Scientist: The target is an HdeA family protein from Hyphomicrobiales, and the site is a helical surface of tyrosines and glycines, bordered by greasy loops and some acidic side chains. How does a minibinder cover such uneven ground?

Target: MTGRFPKIALAAFAGLACALPAAAQDEPVINMQDIDCRTMLKMGGDEQAYTLLYFHGYVSGTKADMVFNGPAFREATDKIMDFCIDNPSAALMEGFEKNR

Starting binder: SDEVKKLIKKMKKAAKKGNTEYLYFFFGQLVFELKKEKYSEKEIKEIFEELKSLFKGKDFEKFFKYAIQ

The two are predicted to dock like this:
């Protein structure tokens, strides 16, 4: 027994469709300011929403405007999503710069 | 600075109220303010360590790690 995948222990199973280990996606440190649109679009549920809110807060800081305007942020977020769908290689921050 | 202290207080208040949206929004503002005021990496890590308990769940640990490292 080579023990090639001892931690996942079930070396005999081959469920590739749902077996991609989450550990392969827990890897490297990402600078949030270097996140591109493709990476943001691939984020799951809460991670995507919190990342977008974090960016909104950062950009509001750059503008010295500390008001949380939910409707305006929601509208800008829709435009940022559209920008990112059209420009997956662009920096996420560029989407905010153009739509905030 | 006074702005950093204000933002930390706002984050703590949002966390106590369970207002996750405000928590992340104020966190983004805090990161900008820390960079604007040129806090050292050590100072930033100390502040984030203090704030770590305000955030819960596996997704936040990953996000928090990426925000400062």
């Amino acid at each position: 027994m080579t023990g090639r995948f001892p931690k996942i222990a079930l070396a005999a199973f081959a469920g590739l469709a749902c077996a991609l280990p989450a550990a392969a996606q827990d890897e490297p440190v990402i600078n949030m300011q270097d996140i591109d649109c493709r990476t943001m679009l691939k984020m799951g549920g809460d991670e995507q929403a919190y990342t977008l809110l974090y960016f909104h807060g950062y950009v509001s800081g750059t503008k010295a405007d500390m008001v949380f305007n939910g409707p305006a942020f929601r509208e800008a977020t829709d435009k940022i999503m559209d920008f990112c769908i059209d420009n997956p290689s662009a920096a996420l921050m560029e989407g905010f710069e153009k739509n905030r | 600075s006074d702005e950093v202290k204000k933002l930390i207080k706002k984050m703590k208040k949002a966390a106590k109220k369970g207002n996750t949206e405000y928590l992340y929004f104020f966190f983004g503002q805090l990161v900008f303010e820390l960079k604007k005021e040129k806090y050292s990496e050590k100072e930033i890590k100390e502040i984030f360590e203090e704030l770590k308990s305000l955030f819960k769940g596996k997704d936040f640990e990953k996000f928090f790690k990426y925000a400062i490292q």

Colleague: It begins by laying its second helix across the site, with its fourth helix alongside. All the structures and outcomes here are computed, and none is measured. Each candidate is compared with the parent, the best design so far.

Scientist: The first candidate changes binder Y to H at position 24, F to L at 27, F to Q at 32 and F to Y at 63.

Colleague: It ranks far worse, and has no reliable placement. In the parent, these rings rest on target Y50, Y54, Y58, G61 and T62. Shrinking some and making others more polar probably sacrifices nonpolar contact, but no single mutation can be blamed.

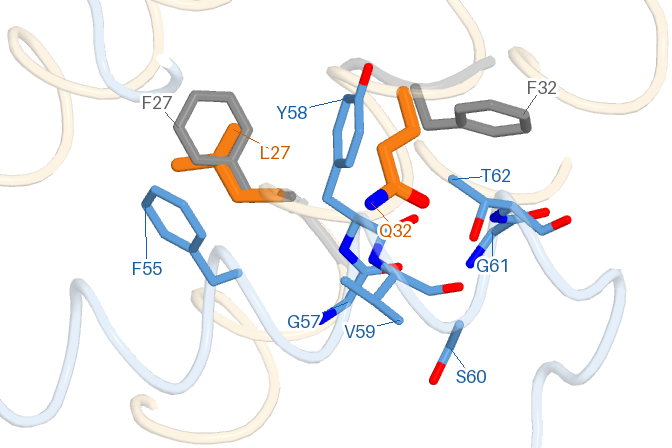
F32Q and F27L laid onto the parent's pose near target G57, Y58, G61 and T62, with old side chains gray, new ones orange and target residues blue. Dashes in these pictures mark polar contacts in a single prediction; the discussion ignores those that don't recur across predictions.

Scientist: What about G to S at position 28, V to L at 31, K to L at 35 and Y to P at 66?

Colleague: The calculation strongly disfavors it and finds no convincing pose. Binder G28 and V31 face target Y54 and Y58, where larger side chains may not fit. Proline also removes the ring lying against target I30 and could disrupt the fourth helix.

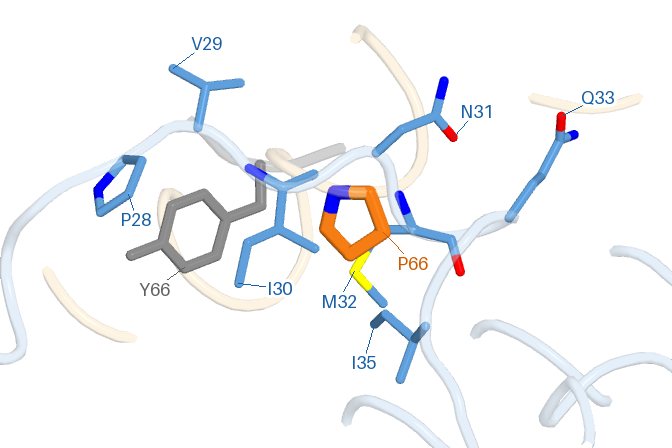
Y66P laid onto the parent's pose beside target V29, I30 and M32.

Scientist: And F to K at position 25, Q to R at 29, F to Y at 63 and Y to F at 66?

Colleague: Predicted affinity decreases sharply, and the docking becomes uncertain. Binder F25 normally nestles among target H56, G57, S60, V67, F68 and F73, with Q29 nearby against G57 and M66. Burying positive charges there would plausibly be costly.

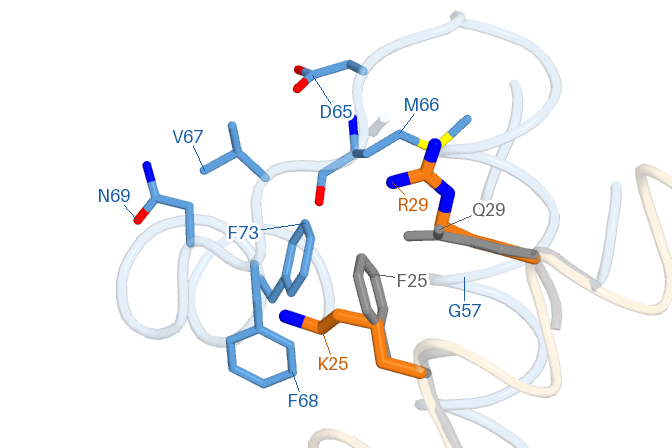
F25K and Q29R laid onto the parent's pose near target G57, M66, F68 and F73.

Scientist: What does Y to R at position 22 do alone?

Colleague: It ranks about the same, so the parent stays. Arginine leans on target F68 as tyrosine does, suggesting that its long stem can stand in for the ring.

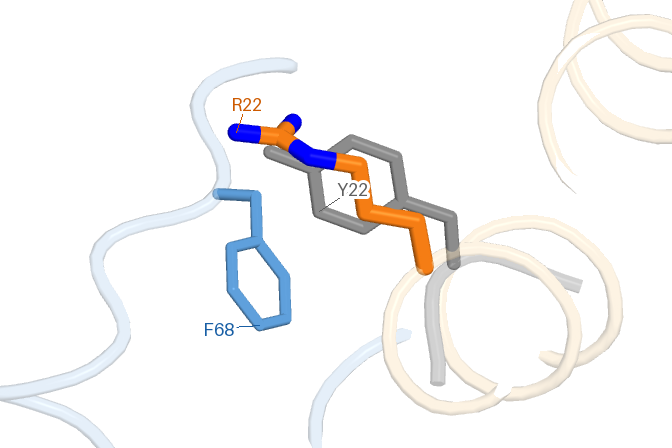
Y22R beside target F68.

Scientist: Take E to W at position 21, F to T at 25 and F to N at 27.

Colleague: That comes out far behind in the prediction, without a trustworthy pose. Tryptophan adds bulk where glutamate meets target L53, while small polar groups replace the rings against target F73 and Y54. Those patches would likely be poorly covered.

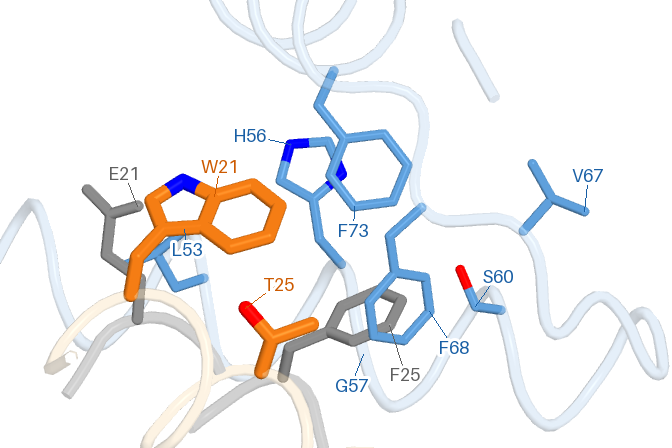
F25T and E21W near target L53, H56, F68 and F73.

Scientist: How about E to A at position 21, G to D at 28 and K to L at 35?

Colleague: The set is predicted to weaken binding greatly, and no clear pose emerges. Alanine shortens the side chain on target L53, and K35 only grazes the target. I suspect the aspartate, which puts a charge into the narrow space facing target Y54, G57 and Y58.

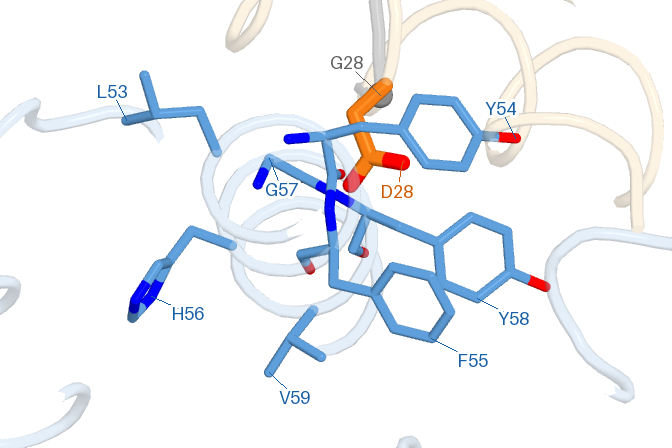
G28D laid onto the parent's pose against target Y54, G57 and Y58.

Scientist: Now E to R at position 21, Y to F at 24 and F to M at 63.

Colleague: Predicted affinity is essentially unchanged, and the parent stays. R21 and F24 still meet target L53 and Y50, so the acid and hydroxyl seem dispensable. The pose shifts, however: M63 lets go of target Y54, and the binder loses contact with target V67 and I30.

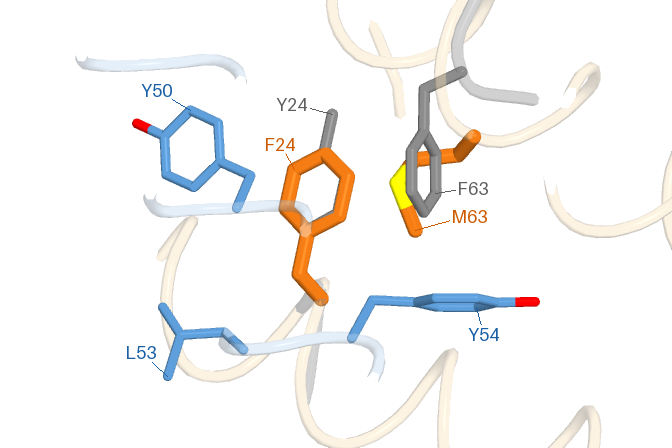
F63M and Y24F near target Y50, L53 and Y54, with the old binder laid onto the new pose.

Scientist: What follows from F to L at position 32, F to W at 63 and K to L at 65?

Colleague: It ranks worse. L32 keeps the phenylalanine's partners, and W63 reaches beyond target Y54 to M32, Y50 and T51. But L65 gives up a faint touch on target V29, and binder V31 loses target Y58. Reaching more residues need not mean a better fit.

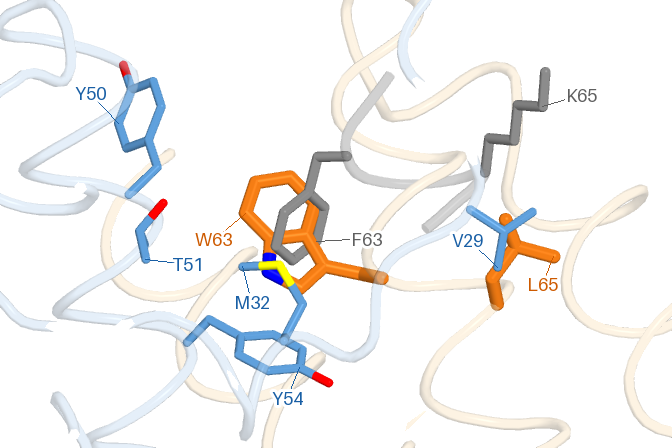
F63W and K65L near target V29, M32, Y50 and Y54, with the old binder laid onto the new pose.

Scientist: And just Y to L at position 66?

Colleague: It comes out level in the prediction and is not kept. Leucine trades target I30 for I35 and Y54, and binder K62 settles against target E47. One nonpolar contact appears to substitute for another.

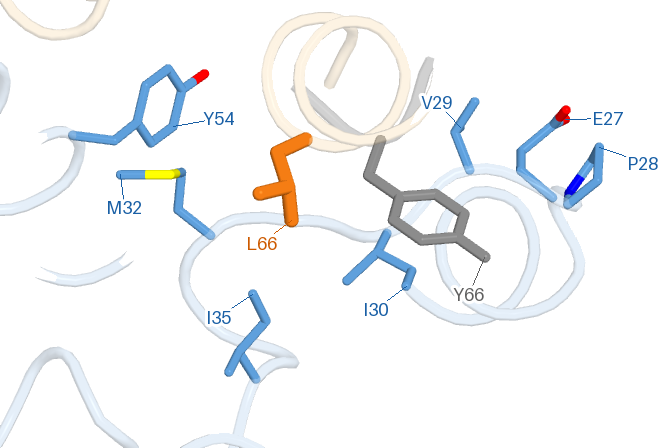
Y66L among target I30, I35 and Y54.

Scientist: Consider F to D at position 25, D to N at 59 and Y to I at 66.

Colleague: It is heavily disfavored by the calculation. The binder adopts a different pose, with I66 against target L41 and P88. Asparagine removes the like-charge pairing of binder D59 with target D46, but D25 now sits near that same acid. Losing the F25 ring probably unmoors the helix.

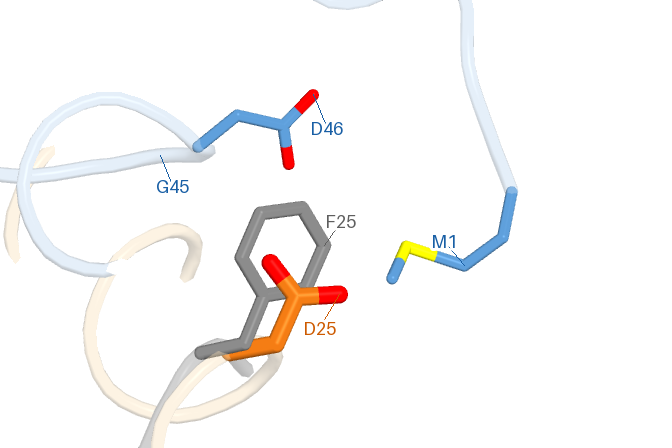
F25D near target G45 and D46, with the old binder laid onto the new pose.

Scientist: What of F to V at position 25, G to F at 28, Q to N at 29 and V to Y at 31?

Colleague: It ranks far worse, with no dependable placement. Side chains shrink where the parent reaches target F73 and M66, and grow where it lies close to target Y54 and Y58. That plausibly creates both gaps and crowding.

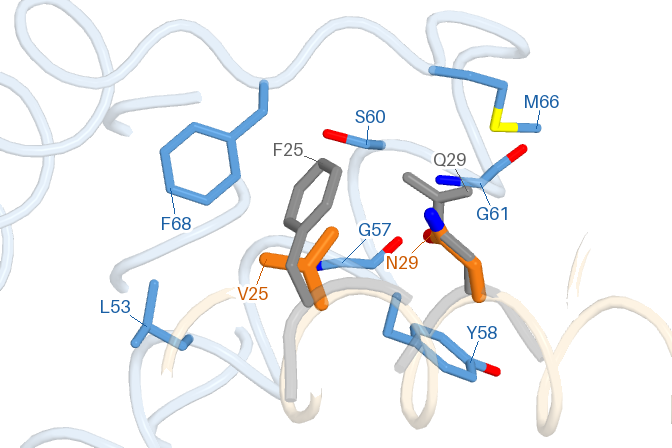
F25V and Q29N laid onto the parent's pose near target G57, M66 and F68.

Scientist: And K to L at position 62?

Colleague: Predicted affinity holds about steady, so the parent remains. The lysine only brushes target E47 and the leucine finds no lasting partner, so little seems at stake in this parent.

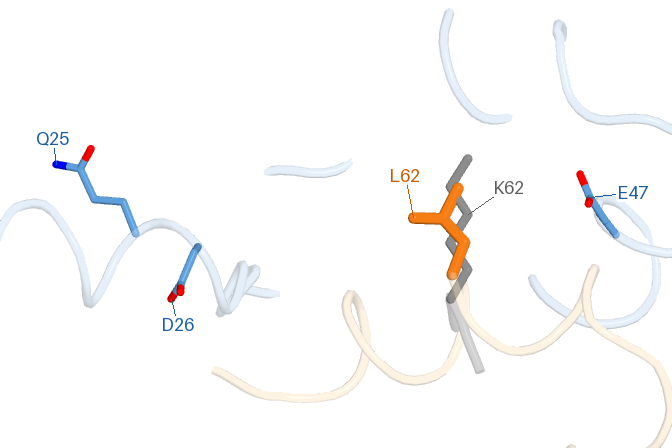
K62L near target Q25, D26 and E47.

Scientist: Next is E to W at position 3, D to L at 59 and Q to I at 69.

Colleague: This ranks better and becomes the parent. W3 reaches target M66, as do K6, L7 and K10, bringing the binder's first helix into the interface. L59 replaces an acid near target D46 and lies against E47 and Y50, while I69 keeps the contact with target V29. Added burial and reduced repulsion could both contribute.

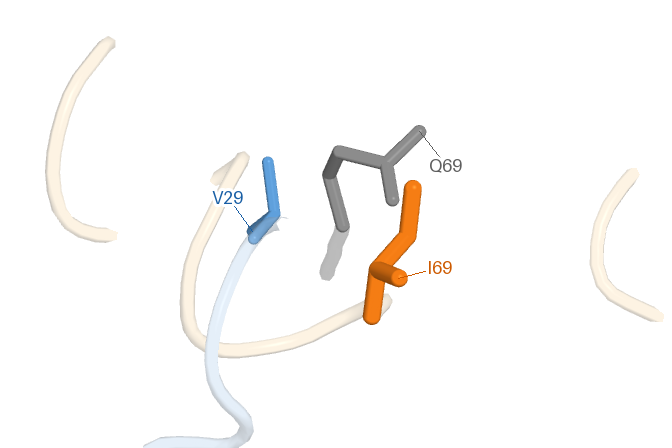
Q69I beside target V29.

Scientist: From there, what about Y to L at position 24, F to I at 25 and I to H at 69?

Colleague: Predicted affinity decreases steeply. L24 still covers target Y50, and H69 forms a backbone hydrogen bond with target N31. But I25, though it gains target L53, loses H56, S60 and V67, and binder K6 and L7 leave target M66. Being greasy may not be enough at position 25.

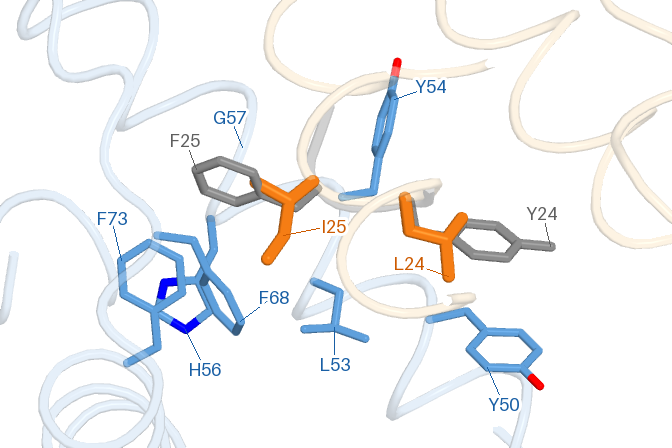
F25I and Y24L near target Y50, L53, H56 and F73.

Scientist: And V to T at position 31, F to I at 32, K to R at 65 and I to V at 69?

Colleague: It comes out behind in the prediction. T31 and binder K36 gain hydrogen bonds to target Y54 and the G61 backbone, I32 and V69 keep the old partners, and R65 skims the target. Meanwhile binder Q29 loses target G61, and F63 loses target M32. The new bonds may not repay the cost of shedding water and the looser packing.

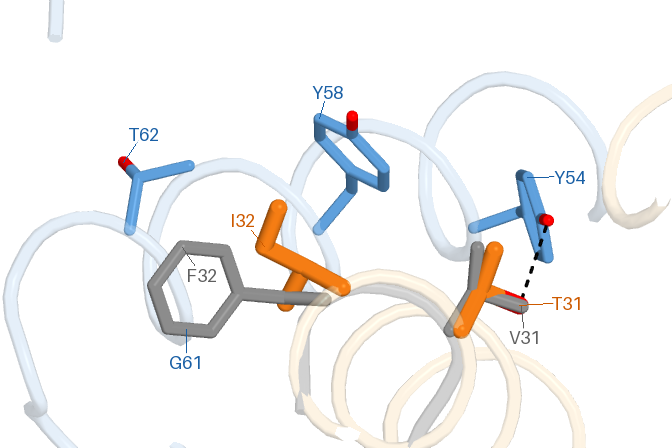
F32I and V31T near target Y54, Y58, G61 and T62, with the old binder laid onto the new pose.

Scientist: How about W to M at position 3, Q to I at 29, Y to L at 66 and I to N at 69?

Colleague: The calculation favors it, and it becomes the parent. M3 and I29 both stay on target M66, L66 extends from target I30 to N31, I35 and Y54, and N69 moves from target V29 to N31. The old Q29 and Y66 hydrogen bonds to target backbone disappear, so nonpolar fit may matter more. The leucine alone makes no difference in the earlier parent, so I cannot single it out.

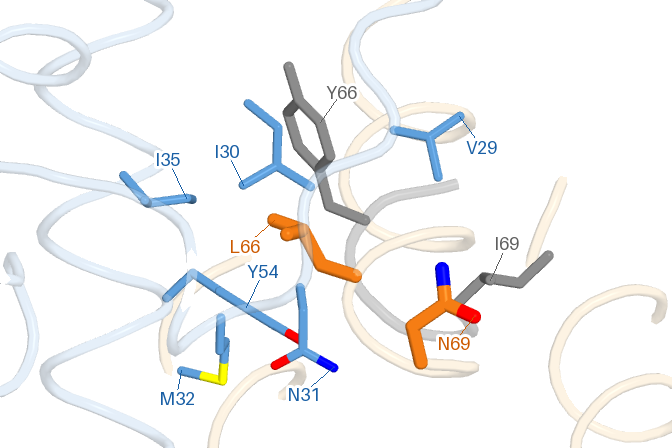
Y66L and I69N near target V29, I30, N31, I35 and Y54.

Scientist: What does F to L at position 27 do by itself?

Colleague: It is predicted to strengthen binding and is carried forward. Both side chains rest on target Y54, so the contacts don't explain the gain. The same mutation appears in the first candidate, which shows how little a group's outcome says about each member.

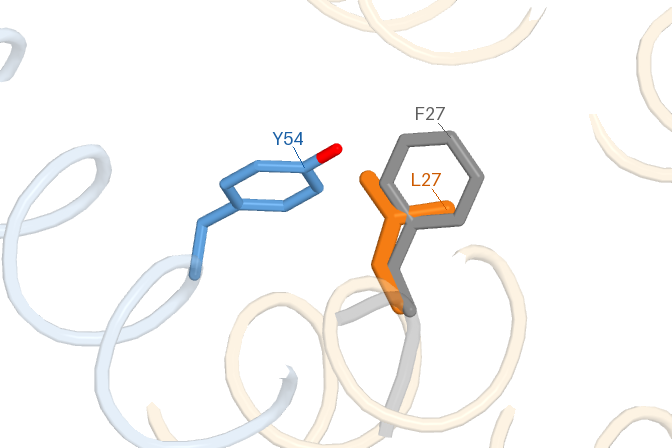
F27L against target Y54.

Scientist: Then Y to L at position 24, G to S at 28, V to I at 31 and K to L at 65?

Colleague: It ranks far worse. L24 keeps target Y50, L65 finds no partner, and S28 hydrogen-bonds to the backbone of target Y54 and Y58. Yet I31 only grazes target Y54, binder L27 loses it, and L66 loses target I35. Extra bulk at 28 and 31 may wedge the helices apart.

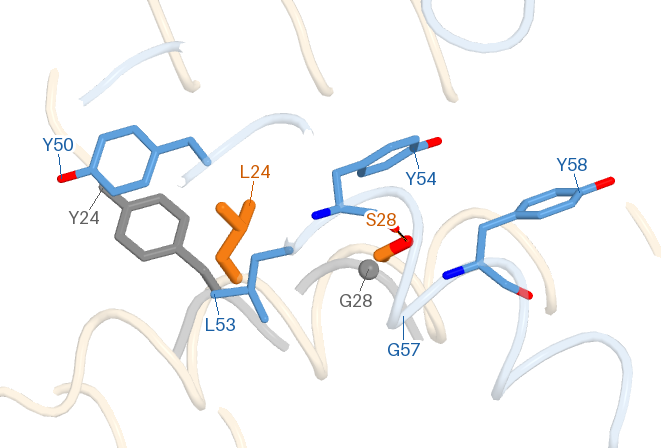
G28S and Y24L near target Y50, Y54, G57 and Y58.

Scientist: Which design is best overall?

Colleague: The parent carrying M3, L27, I29, L59, L66 and N69. It ranks far better than the start, with a confidently predicted interface.

Final binder: SDMVKKLIKKMKKAAKKGNTEYLYFFLGILVFELKKEKYSEKEIKEIFEELKSLFKGKLFEKFFKLAIN

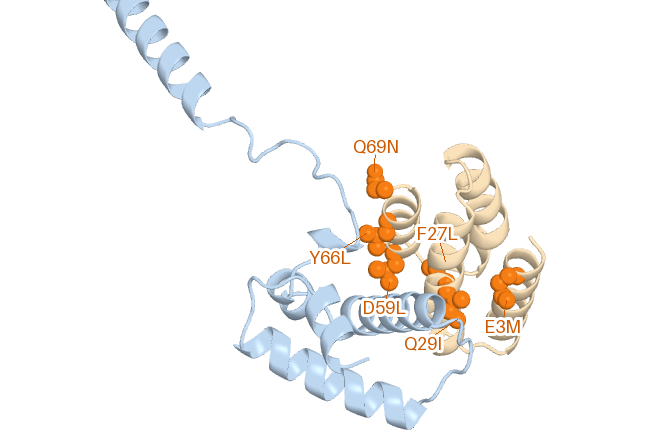
The final complex, with the target pale blue, the binder pale orange and side chains that differ from the start as orange spheres.

Scientist: So what does this target want from a binder?

Colleague: The predictions favor a close, mostly nonpolar fit. On the binder's second helix, that means F25 in the pocket reaching target F68 and F73, an aromatic at 24 on target Y50, leucine at 27 on target Y54, and G28, V31 and F32 along target Y54 through T62. Around that core, they favor M3 and I29 on target M66, L59 on target Y50, and L66 between target I30, I35 and Y54. Positions 21, 22 and 62 look more tolerant, although K62 forms a salt bridge with target E47 in the final model.

The calculation argues against replacing F25 or F32, enlarging 28 or 31, placing acids near target D46, and gaining hydrogen bonds at the expense of packing. Those warnings come from grouped mutations, so they are patterns and not isolated effects.